The surface covered by this binder is a largely acidic patch on a WapI family immunity protein from Lachnospiraceae. Helix, strands and loops all contribute, mixing carboxylates with nonpolar side chains and the occasional arginine.

Target sequence: MDNKLELNLDGTLVTLQIEDYKKRDWCNCTMRVHSDFISYDLCDDETFESDEIDIMITWFKKLLSGDIEEIEELEFTEPFVEFQLYPATEDCDVSADWRFCLWYDEETRKQVFTNNYLILDMDRDDIEMLVKYLESLSD

The binder is an antibody Fv with a heavy chain (HC) and a light chain (LC).

Starting sequences: VH: EVQLVESGAEVKKPGSSVKVSCKASGGIFSNNAITWVRQAPGQGLEWVGGFLLRRGTANYAQKFQGRVTITADESTSTAYMELTSLTSEDTAVYYCARSISRSYRWLDPWGQGTLVTVSS VL: DIQLTQSPSSLSASVGDRVTITCQASQDVYYRLNWYQQKPGKAPNLLIYDIDELQTGVPSRFRGSGSGTDFTFTISSLQPEDIATYYCQQSDLKTVTFGQGTRLEIK

The two are predicted to dock like this:
């Protein structure tokens, strides 16, 4: 299995690579979001605790199986990303927003997070690919 | 290593406010979480609220929402908890505690505690 | 809100006894369950984090176990200095919850 996830979200290429999946510890991640107007990179940074990956898998699987009745938000200890989960309706299948928090380094090398986000929509197939990738980390 | 030193004991009248400080020494203050836990005489531990320095956000127990404000000053490595509209039920020892995890995950070390007495 | 219920609320045991305290969460807390010891007049002290990891300097007679919603704290052979109140604690990103505490006394 590839140690990297690649998604094309409406013409925006998103890659996710989780480097150091560790029991009860931080996972270093590299994420890249790239399109004609946007380049966002997070390189080898502590983004998720391992149990936050377990929480993601649990909630996305509930979304896919129809076990979620309301819109749900997934937040993390580090604010690099968020997800918003949309259960199916009469007219639309399940979907999710993958939200990337914009930040900058100040002179002291401290990341300063903003309230501005890149928001990318995921359909069922994108969500299934994400879950499959995350589940492969514990193999 | 890291030590947390709290401000001195306070005696307050009902309806007033108290502001307790918690100064960290010997370690990194930024990227940690700071929390406030109180203990009334003979009672258990009760979370008041906390501050996630990495996120720059405060969280409060619902019981204290609207009466408590928790802030941090990174330049002095000091956190503050202000509690308003005091009643005798607020008489307690107020502890600050740190989590080295960037969230409130586990709490180590703890401050020595600040006794706040609210009496007429 | 997540609630933590400890059992028993108090107990007496003899030196050398095996002591067991339980903590039940109202929902899954994953690995985020910790145990603290508080001696009279002192701040709480972290003993065990992430269910079963001993904090540096904590004697090996202390042990944590459990998963999901059901957790256990054990002292394998009670010592006189173990007189204290013991608390379980969980946190998520926005809240911290303590159990009500278990007061341990020596017979």
């Amino acid at each position: 299995m590839d140690n990297k996830l690649e998604l094309n979200l409406d013409g925006t290429l998103v890659t996710l690579q989780i480097e150091d999946y560790k029991k009860r510890d931080w996972c270093n991640c590299t994420m890249r979001v790239h399109s004609d107007f946007i380049s966002y990179d997070l390189c080898d940074d502590e983004t998720f605790e391992s149990d936050e990956i377990d929480i993601m898998i649990t909630w996305f699987k509930k979304l896919l199986s129809g076990d979620i009745e309301e819109i749900e938000e997934l937040e993390f200890t580090e604010p690099f990303v968020e997800f918003q989960l949309y259960p199916a309706t009469e007219d639309c299948d399940v979907s999710a927003d993958w939200r990337f928090c914009l930040w900058y380094d100040e002179e002291t090398r401290k990341q300063v997070f903003t309230n501005n986000y890149l928001i990318l929509d995921m359909d069922r197939d994108d969500i299934e690919m994400l879950v499959k990738y995350l589940e492969s980390l514990s193999d | 290593e890291v030590q947390l030193v709290e401000s001195g004991a306070e005696v307050k009248k009902p309806g007033s406010s108290v502001k307790v400080s918690c100064k960290a020494s010997g370690g990194i203050f930024s990227n940690n979480a700071i929390t406030w836990v109180r203990q009334a005489p003979g009672q258990g531990l009760e979370w008041v609220g906390g501050f996630l320095l990495r996120r720059g956000t405060a969280n409060y127990a619902q019981k204290f929402q609207g009466r408590v404000t928790i802030t941090a000053d990174e330049s002095t490595s000091t956190a503050y908890m202000e509690l308003t509209s005091l009643t005798s039920e607020d008489t307690a020892v107020y502890y600050c505690a740190r989590s080295i995890s960037r969230s409130y995950r586990w709490l180590d070390p703890w401050g020595q505690g600040t006794l706040v007495t609210v009496s007429s | 809100d997540i609630q933590l219920t400890q059992s028993p609320s108090s107990l007496s045991a003899s030196v050398g006894d095996r002591v067991t305290i339980t903590c039940q969460a109202s929902q899954d807390v994953y690995y985020r369950l910790n145990w603290y010891q508080q001696k009279p007049g002192k701040a709480p002290n972290l003993l065990i984090y992430d269910i079963d990891e001993l904090q540096t300097g904590v004697p090996s007679r202390f042990r944590g176990s459990g998963s999901g919603t059901d957790f256990t704290f054990t002292i394998s052979s009670l010592q006189p200095e173990d007189i204290a109140t013991y608390y379980c604690q969980q946190s998520d990103l926005k809240t911290v919850t303590f159990g009500q505490g278990t007061r341990l006394e020596i017979k």

Numbering is sequential along each chain, and residues without a chain label belong to the target. All structures here are computer models, and all binding effects are predicted from them rather than measured. Each mutant is built on the baseline, the best design so far.

## Mutant 1: CDR-H3 and CDR-L2

The HC S101G/S103G/W106R plus LC E53D variant should bind far less tightly than the starting baseline. Originally, HC S101 and HC S103 graze target E49 and T77, HC W106 has no stable partner on the target, and LC E53 forms a salt bridge with R24. The mutant cannot be placed reliably. Glycines may loosen CDR-H3, but the effects cannot be separated, and all are discarded.

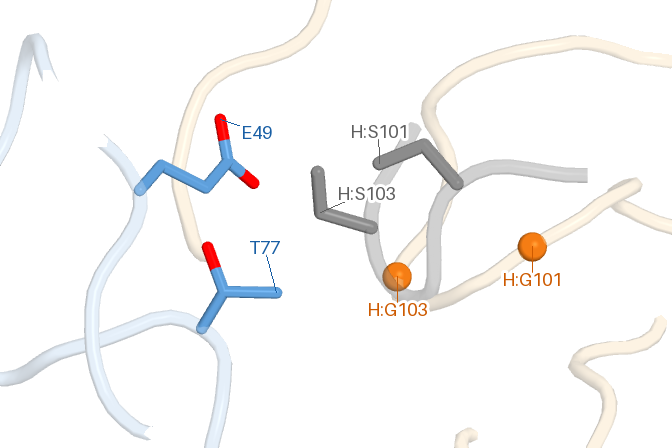
HC S101G/S103G beside target E49 and T77, with old side chains gray, new ones orange and target residues blue. These views use one predicted model apiece and draw its polar contacts as dashes; the text goes by what most predictions agree on, which may be fewer bonds.

## Mutant 2: CDR-H3

There is reason to expect that HC S103H makes binding much weaker. The serine lies just against target T77, and with histidine no dependable binding mode emerges. A ring may be too bulky for this spot, so serine stays.

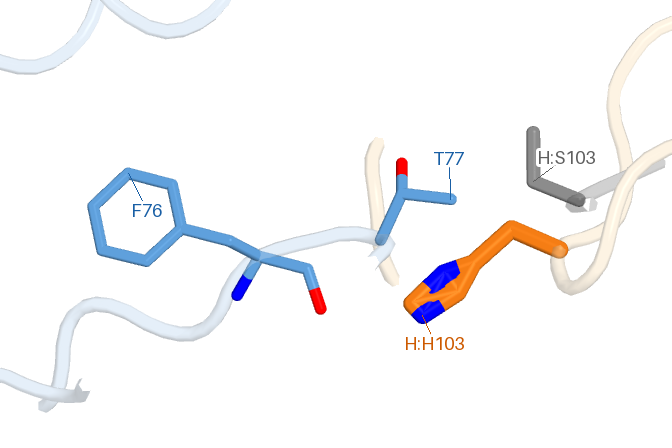
HC S103H beside target F76 and T77.

## Mutant 3: CDR-H3 and CDR-L1

The binder with HC R102S and LC R32F should bind far less avidly than the baseline. HC R102 rests against target W26 and E78 and forms salt bridges with E46 and E78, while LC R32 pairs with E49, D51 and E52. Neither replacement can balance these acids, which may explain why the mutant finds no convincing fit. Both arginines stay.

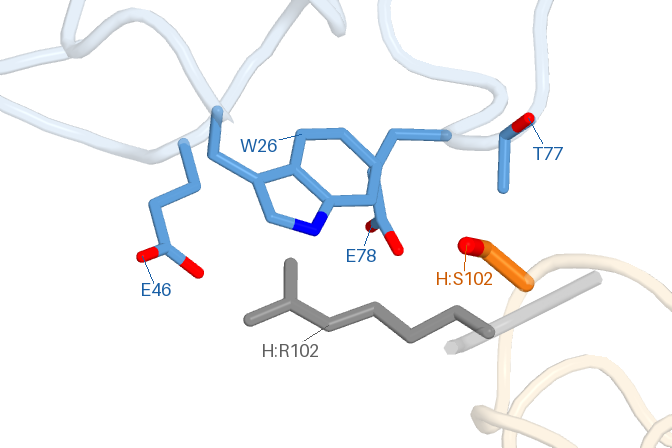
HC R102S, overlaid on the baseline pose, with target W26, E46 and E78.

## Mutant 4: CDR-H2

Predicted binding after HC R54K/R55Y is sharply reduced. HC R54 lies along target E78, pairs with its charge and hydrogen-bonds to Q111. HC R55 hydrogen-bonds to the F76 backbone and leans on P79. The mutant's placement is uncertain, but lysine and tyrosine may be unable to reproduce arginine's hydrogen-bond geometry. The baseline stands.

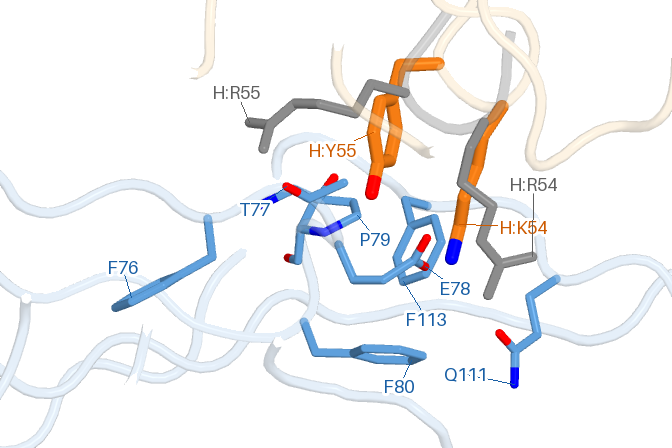
HC R54K/R55Y, overlaid on the baseline pose, with target F76, E78, P79 and Q111.

## Mutant 5: CDR-L2

The LC D52S variant should bind less tightly than the baseline. The aspartate forms a salt bridge with target R24, a positive site on this acidic surface. Losing that pairing is the likely cost, although the model is too uncertain to show what serine does. Aspartate stays.

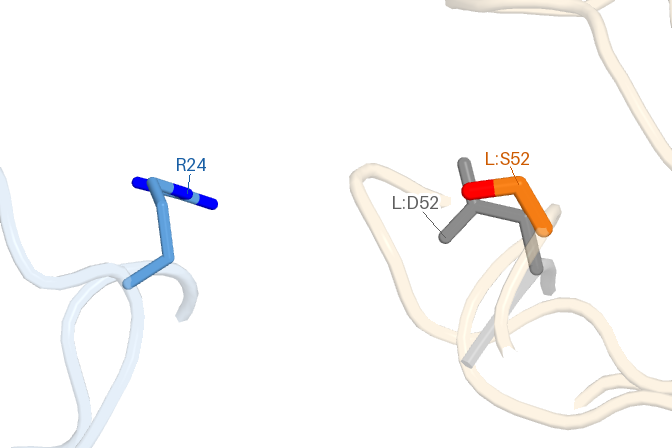
LC D52S beside target R24.

## Mutant 6: CDR-L2

There is reason to expect that LC E53L makes binding stronger. Glutamate forms a salt bridge with target R24, whereas leucine only brushes it, so the contacts alone do not explain the gain. Perhaps LC D52 already satisfies R24, and a neighbouring acid costs more to strip of water than it returns. This mutant becomes the baseline.

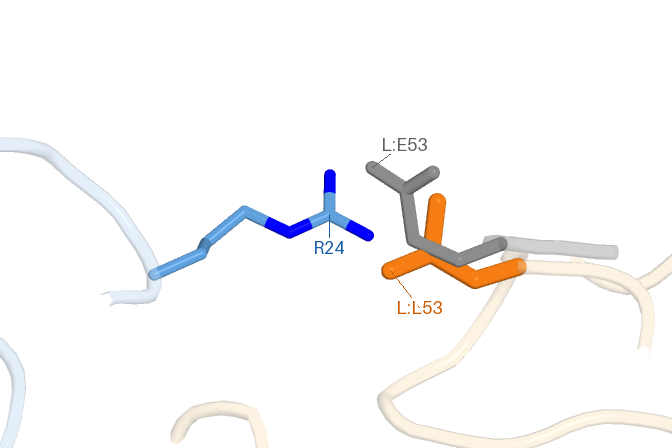
LC E53L beside target R24.

## Mutant 7: CDR-H3 and CDR-L1

The binder with HC W106S and LC V29N should bind less avidly than the baseline. Neither position holds a lasting target contact before or after, yet the interface shifts. HC S103 gains packing against T77, and LC Y31 moves from R24 to I55. LC Y30 loses D54, and LC R32 loses its salt bridge with E52. One or both original residues may support the loops from behind, and both are retained.

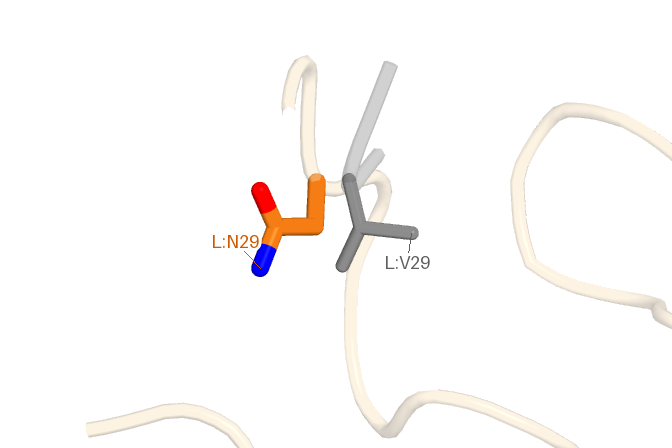
LC V29N, with the old binder overlaid on the new pose and no target residue close enough to draw.

## Mutant 8: CDR-H2 and the LC loops

Predicted binding after HC R55W and LC Y31E/L53Y/L93F is greatly reduced. In the baseline, HC R55 bonds to the F76 backbone, LC Y31 sits against R24, LC L53 skims R24, and LC L93 covers E75, F76 and T77. No trustworthy complex results. Larger rings may crowd the target loop, but no single substitution can be blamed, and none is kept.

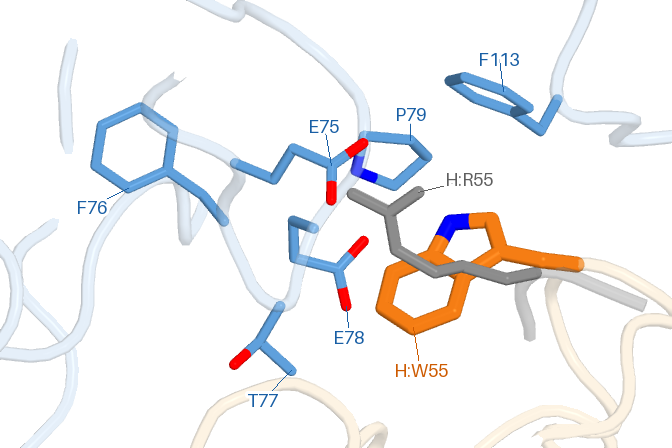
HC R55W, overlaid on the baseline pose, with target F76, P79 and F113.

## Mutant 9: CDR-H2 and the LC loops

The HC R55L plus LC Y30F/L53Y/L93F variant should bind far less tightly than the baseline. Leucine cannot supply the side-chain hydrogen bond from HC R55 to F76. The LC substitutions alter residues facing D54 and I55, R24, and the E75 to T77 stretch, respectively. The new contacts are unresolved. Like the previous mutant, this one loses HC R55 and carries LC L53Y/L93F, so the cause may be shared. The baseline stands.

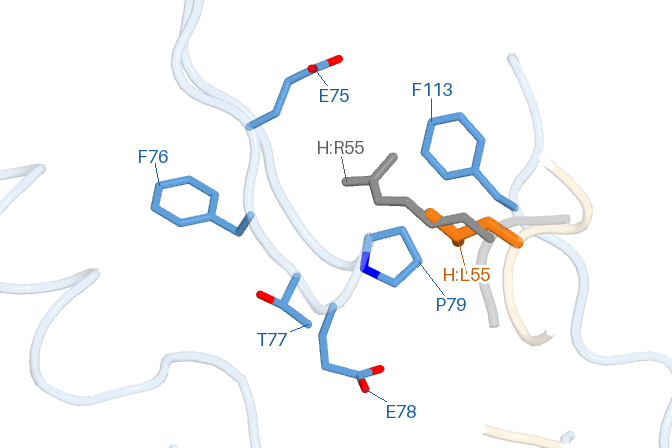
HC R55L, overlaid on the baseline pose, with target F76, P79 and F113.

## Mutant 10: CDR-H3 and CDR-L1

There is reason to expect that HC R102S with LC Y30R makes binding much weaker. HC R102 engages W26, E46 and E78, while LC Y30 rests on the helix at D54 and I55. Net charge is preserved, yet the mutant has no clear docking position, suggesting that where a charge sits matters. Neither substitution is kept.

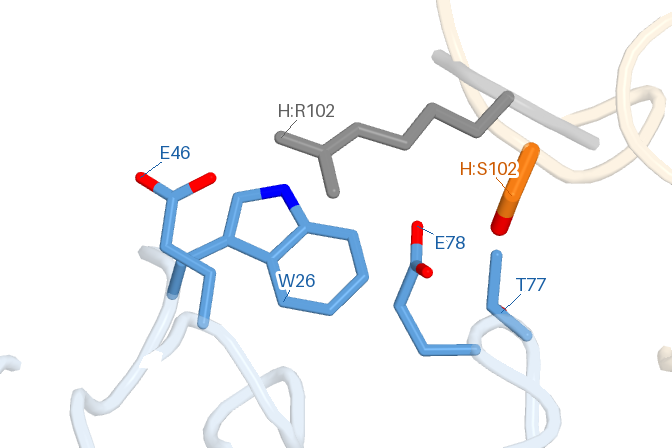
HC R102S, overlaid on the baseline pose, with target W26, E46 and E78.

## Mutant 11: CDR-H3 and CDR-L3

The binder with HC R102K and LC L93D should bind far less avidly than the baseline. Lysine keeps the charge but may not span E46 and E78 as arginine's broad guanidinium group does. Aspartate replaces leucine's packing against E75, F76 and T77 with a charge that could repel E75. Without a reliable structure, both explanations remain open. The pair is discarded.

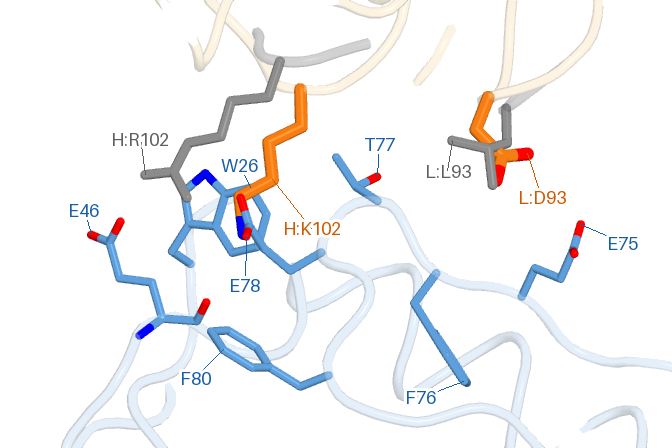
HC R102K and LC L93D, overlaid on the baseline pose, with target W26, E46, E75, F76 and E78.

## Mutant 12: CDR-H2 and CDR-H3

Predicted binding after HC R55Y/R102S falls steeply. The substitutions remove the arginines that hold the F76 backbone and the acids E46 and E78, and the model cannot settle on an arrangement. Every mutant lacking either arginine fares badly, which suggests that they matter, though neither is changed alone. Both stay.

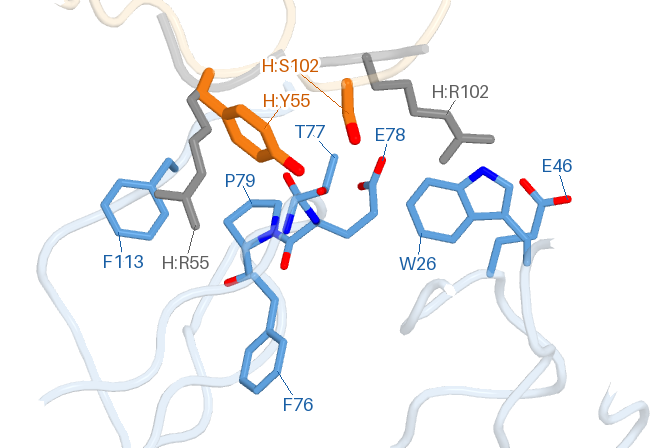
HC R55Y/R102S, overlaid on the baseline pose, with target W26, E46, F76, E78 and P79.

## Mutant 13: CDR-L1

The LC Y30F/Y31I variant should bind more tightly than the baseline. At LC 30, the ring keeps target I55 and trades D54 for T58. At LC 31, packing moves from R24 to D51. Side chains without hydroxyls may fit this helix more snugly, though the credit belongs to the pair. Both enter the baseline, which also suggests that LC Y30F alone does not account for mutant 9.

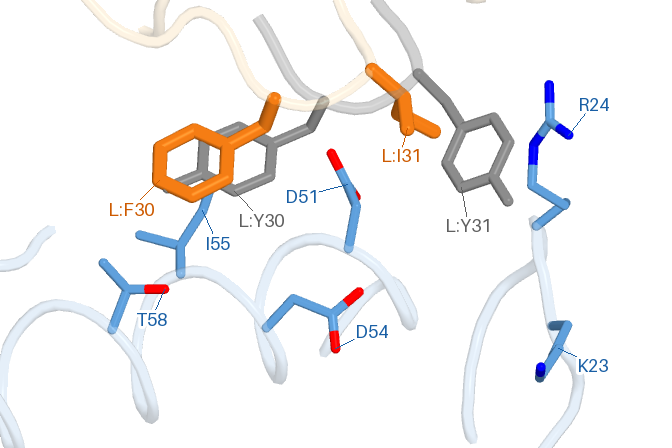
LC Y30F/Y31I with target R24, D51, D54, I55 and T58.

## Mutant 14: The HC loops and CDR-L2

There is reason to expect that HC F29S/L52I/I100D with LC I51A makes binding stronger. None of these positions consistently touches the target before or after, but LC I31 gains packing against R24. An indirect adjustment of loop shape is plausible, although the contacts do not identify its source. The whole set is carried forward.

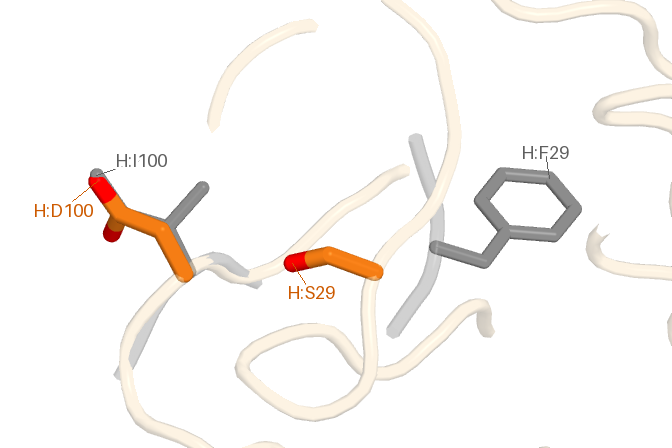
HC F29S/I100D, with no target residue close enough to draw.

## Mutant 15: CDR-L3

The binder with LC L93I should bind about as avidly as the baseline. Both isomers lie against target E75, F76 and T77, so this site seems to accept either branching pattern. Leucine stays.

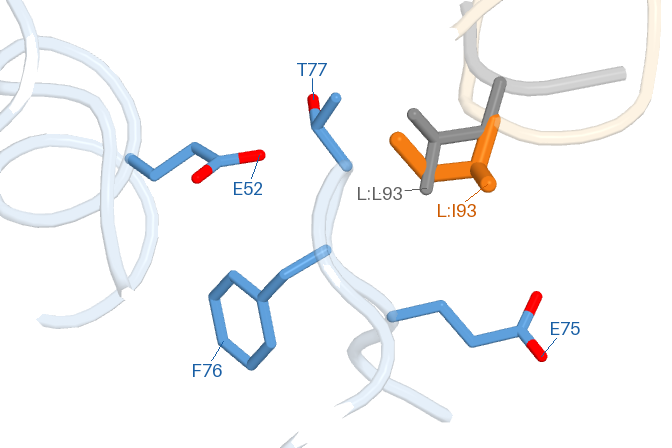
LC L93I with target E75, F76 and T77.

## What the target wants

The best design combines HC F29S/L52I/I100D with LC Y30F/Y31I/I51A/E53L. Its interface is modelled with confidence, and it is predicted to bind far better than the start.

Final sequences: VH: EVQLVESGAEVKKPGSSVKVSCKASGGISSNNAITWVRQAPGQGLEWVGGFILRRGTANYAQKFQGRVTITADESTSTAYMELTSLTSEDTAVYYCARSDSRSYRWLDPWGQGTLVTVSS VL: DIQLTQSPSSLSASVGDRVTITCQASQDVFIRLNWYQQKPGKAPNLLIYDADLLQTGVPSRFRGSGSGTDFTFTISSLQPEDIATYYCQQSDLKTVTFGQGTRLEIK

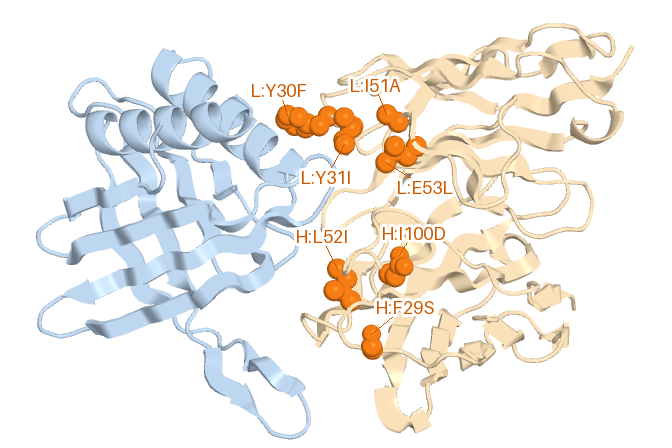
The whole final complex, with the target pale blue, the binder pale orange and side chains that differ from the start as orange spheres.

The predictions favor arginines facing the target's acids: HC R54 at E78, HC R102 at E46 and E78, and HC R105 and LC R32 around E49 and D51. HC R55 holds the F76 backbone, LC K94 pairs with E75, and the acidic LC D52 answers R24. Of these, only LC D52 is tested alone, and HC R105 and LC K94 are never varied.

Around this charged core, the predictions favor nonpolar packing: phenylalanine and isoleucine at LC 30 and 31 against the helix, leucine at LC 53 beside R24, and leucine or isoleucine at LC 93. They disfavor replacing the interface arginines, removing the acid at LC 52, or placing a bulky histidine at HC 103. Positions without target contacts also deserve care, since changing them can move predicted binding in either direction.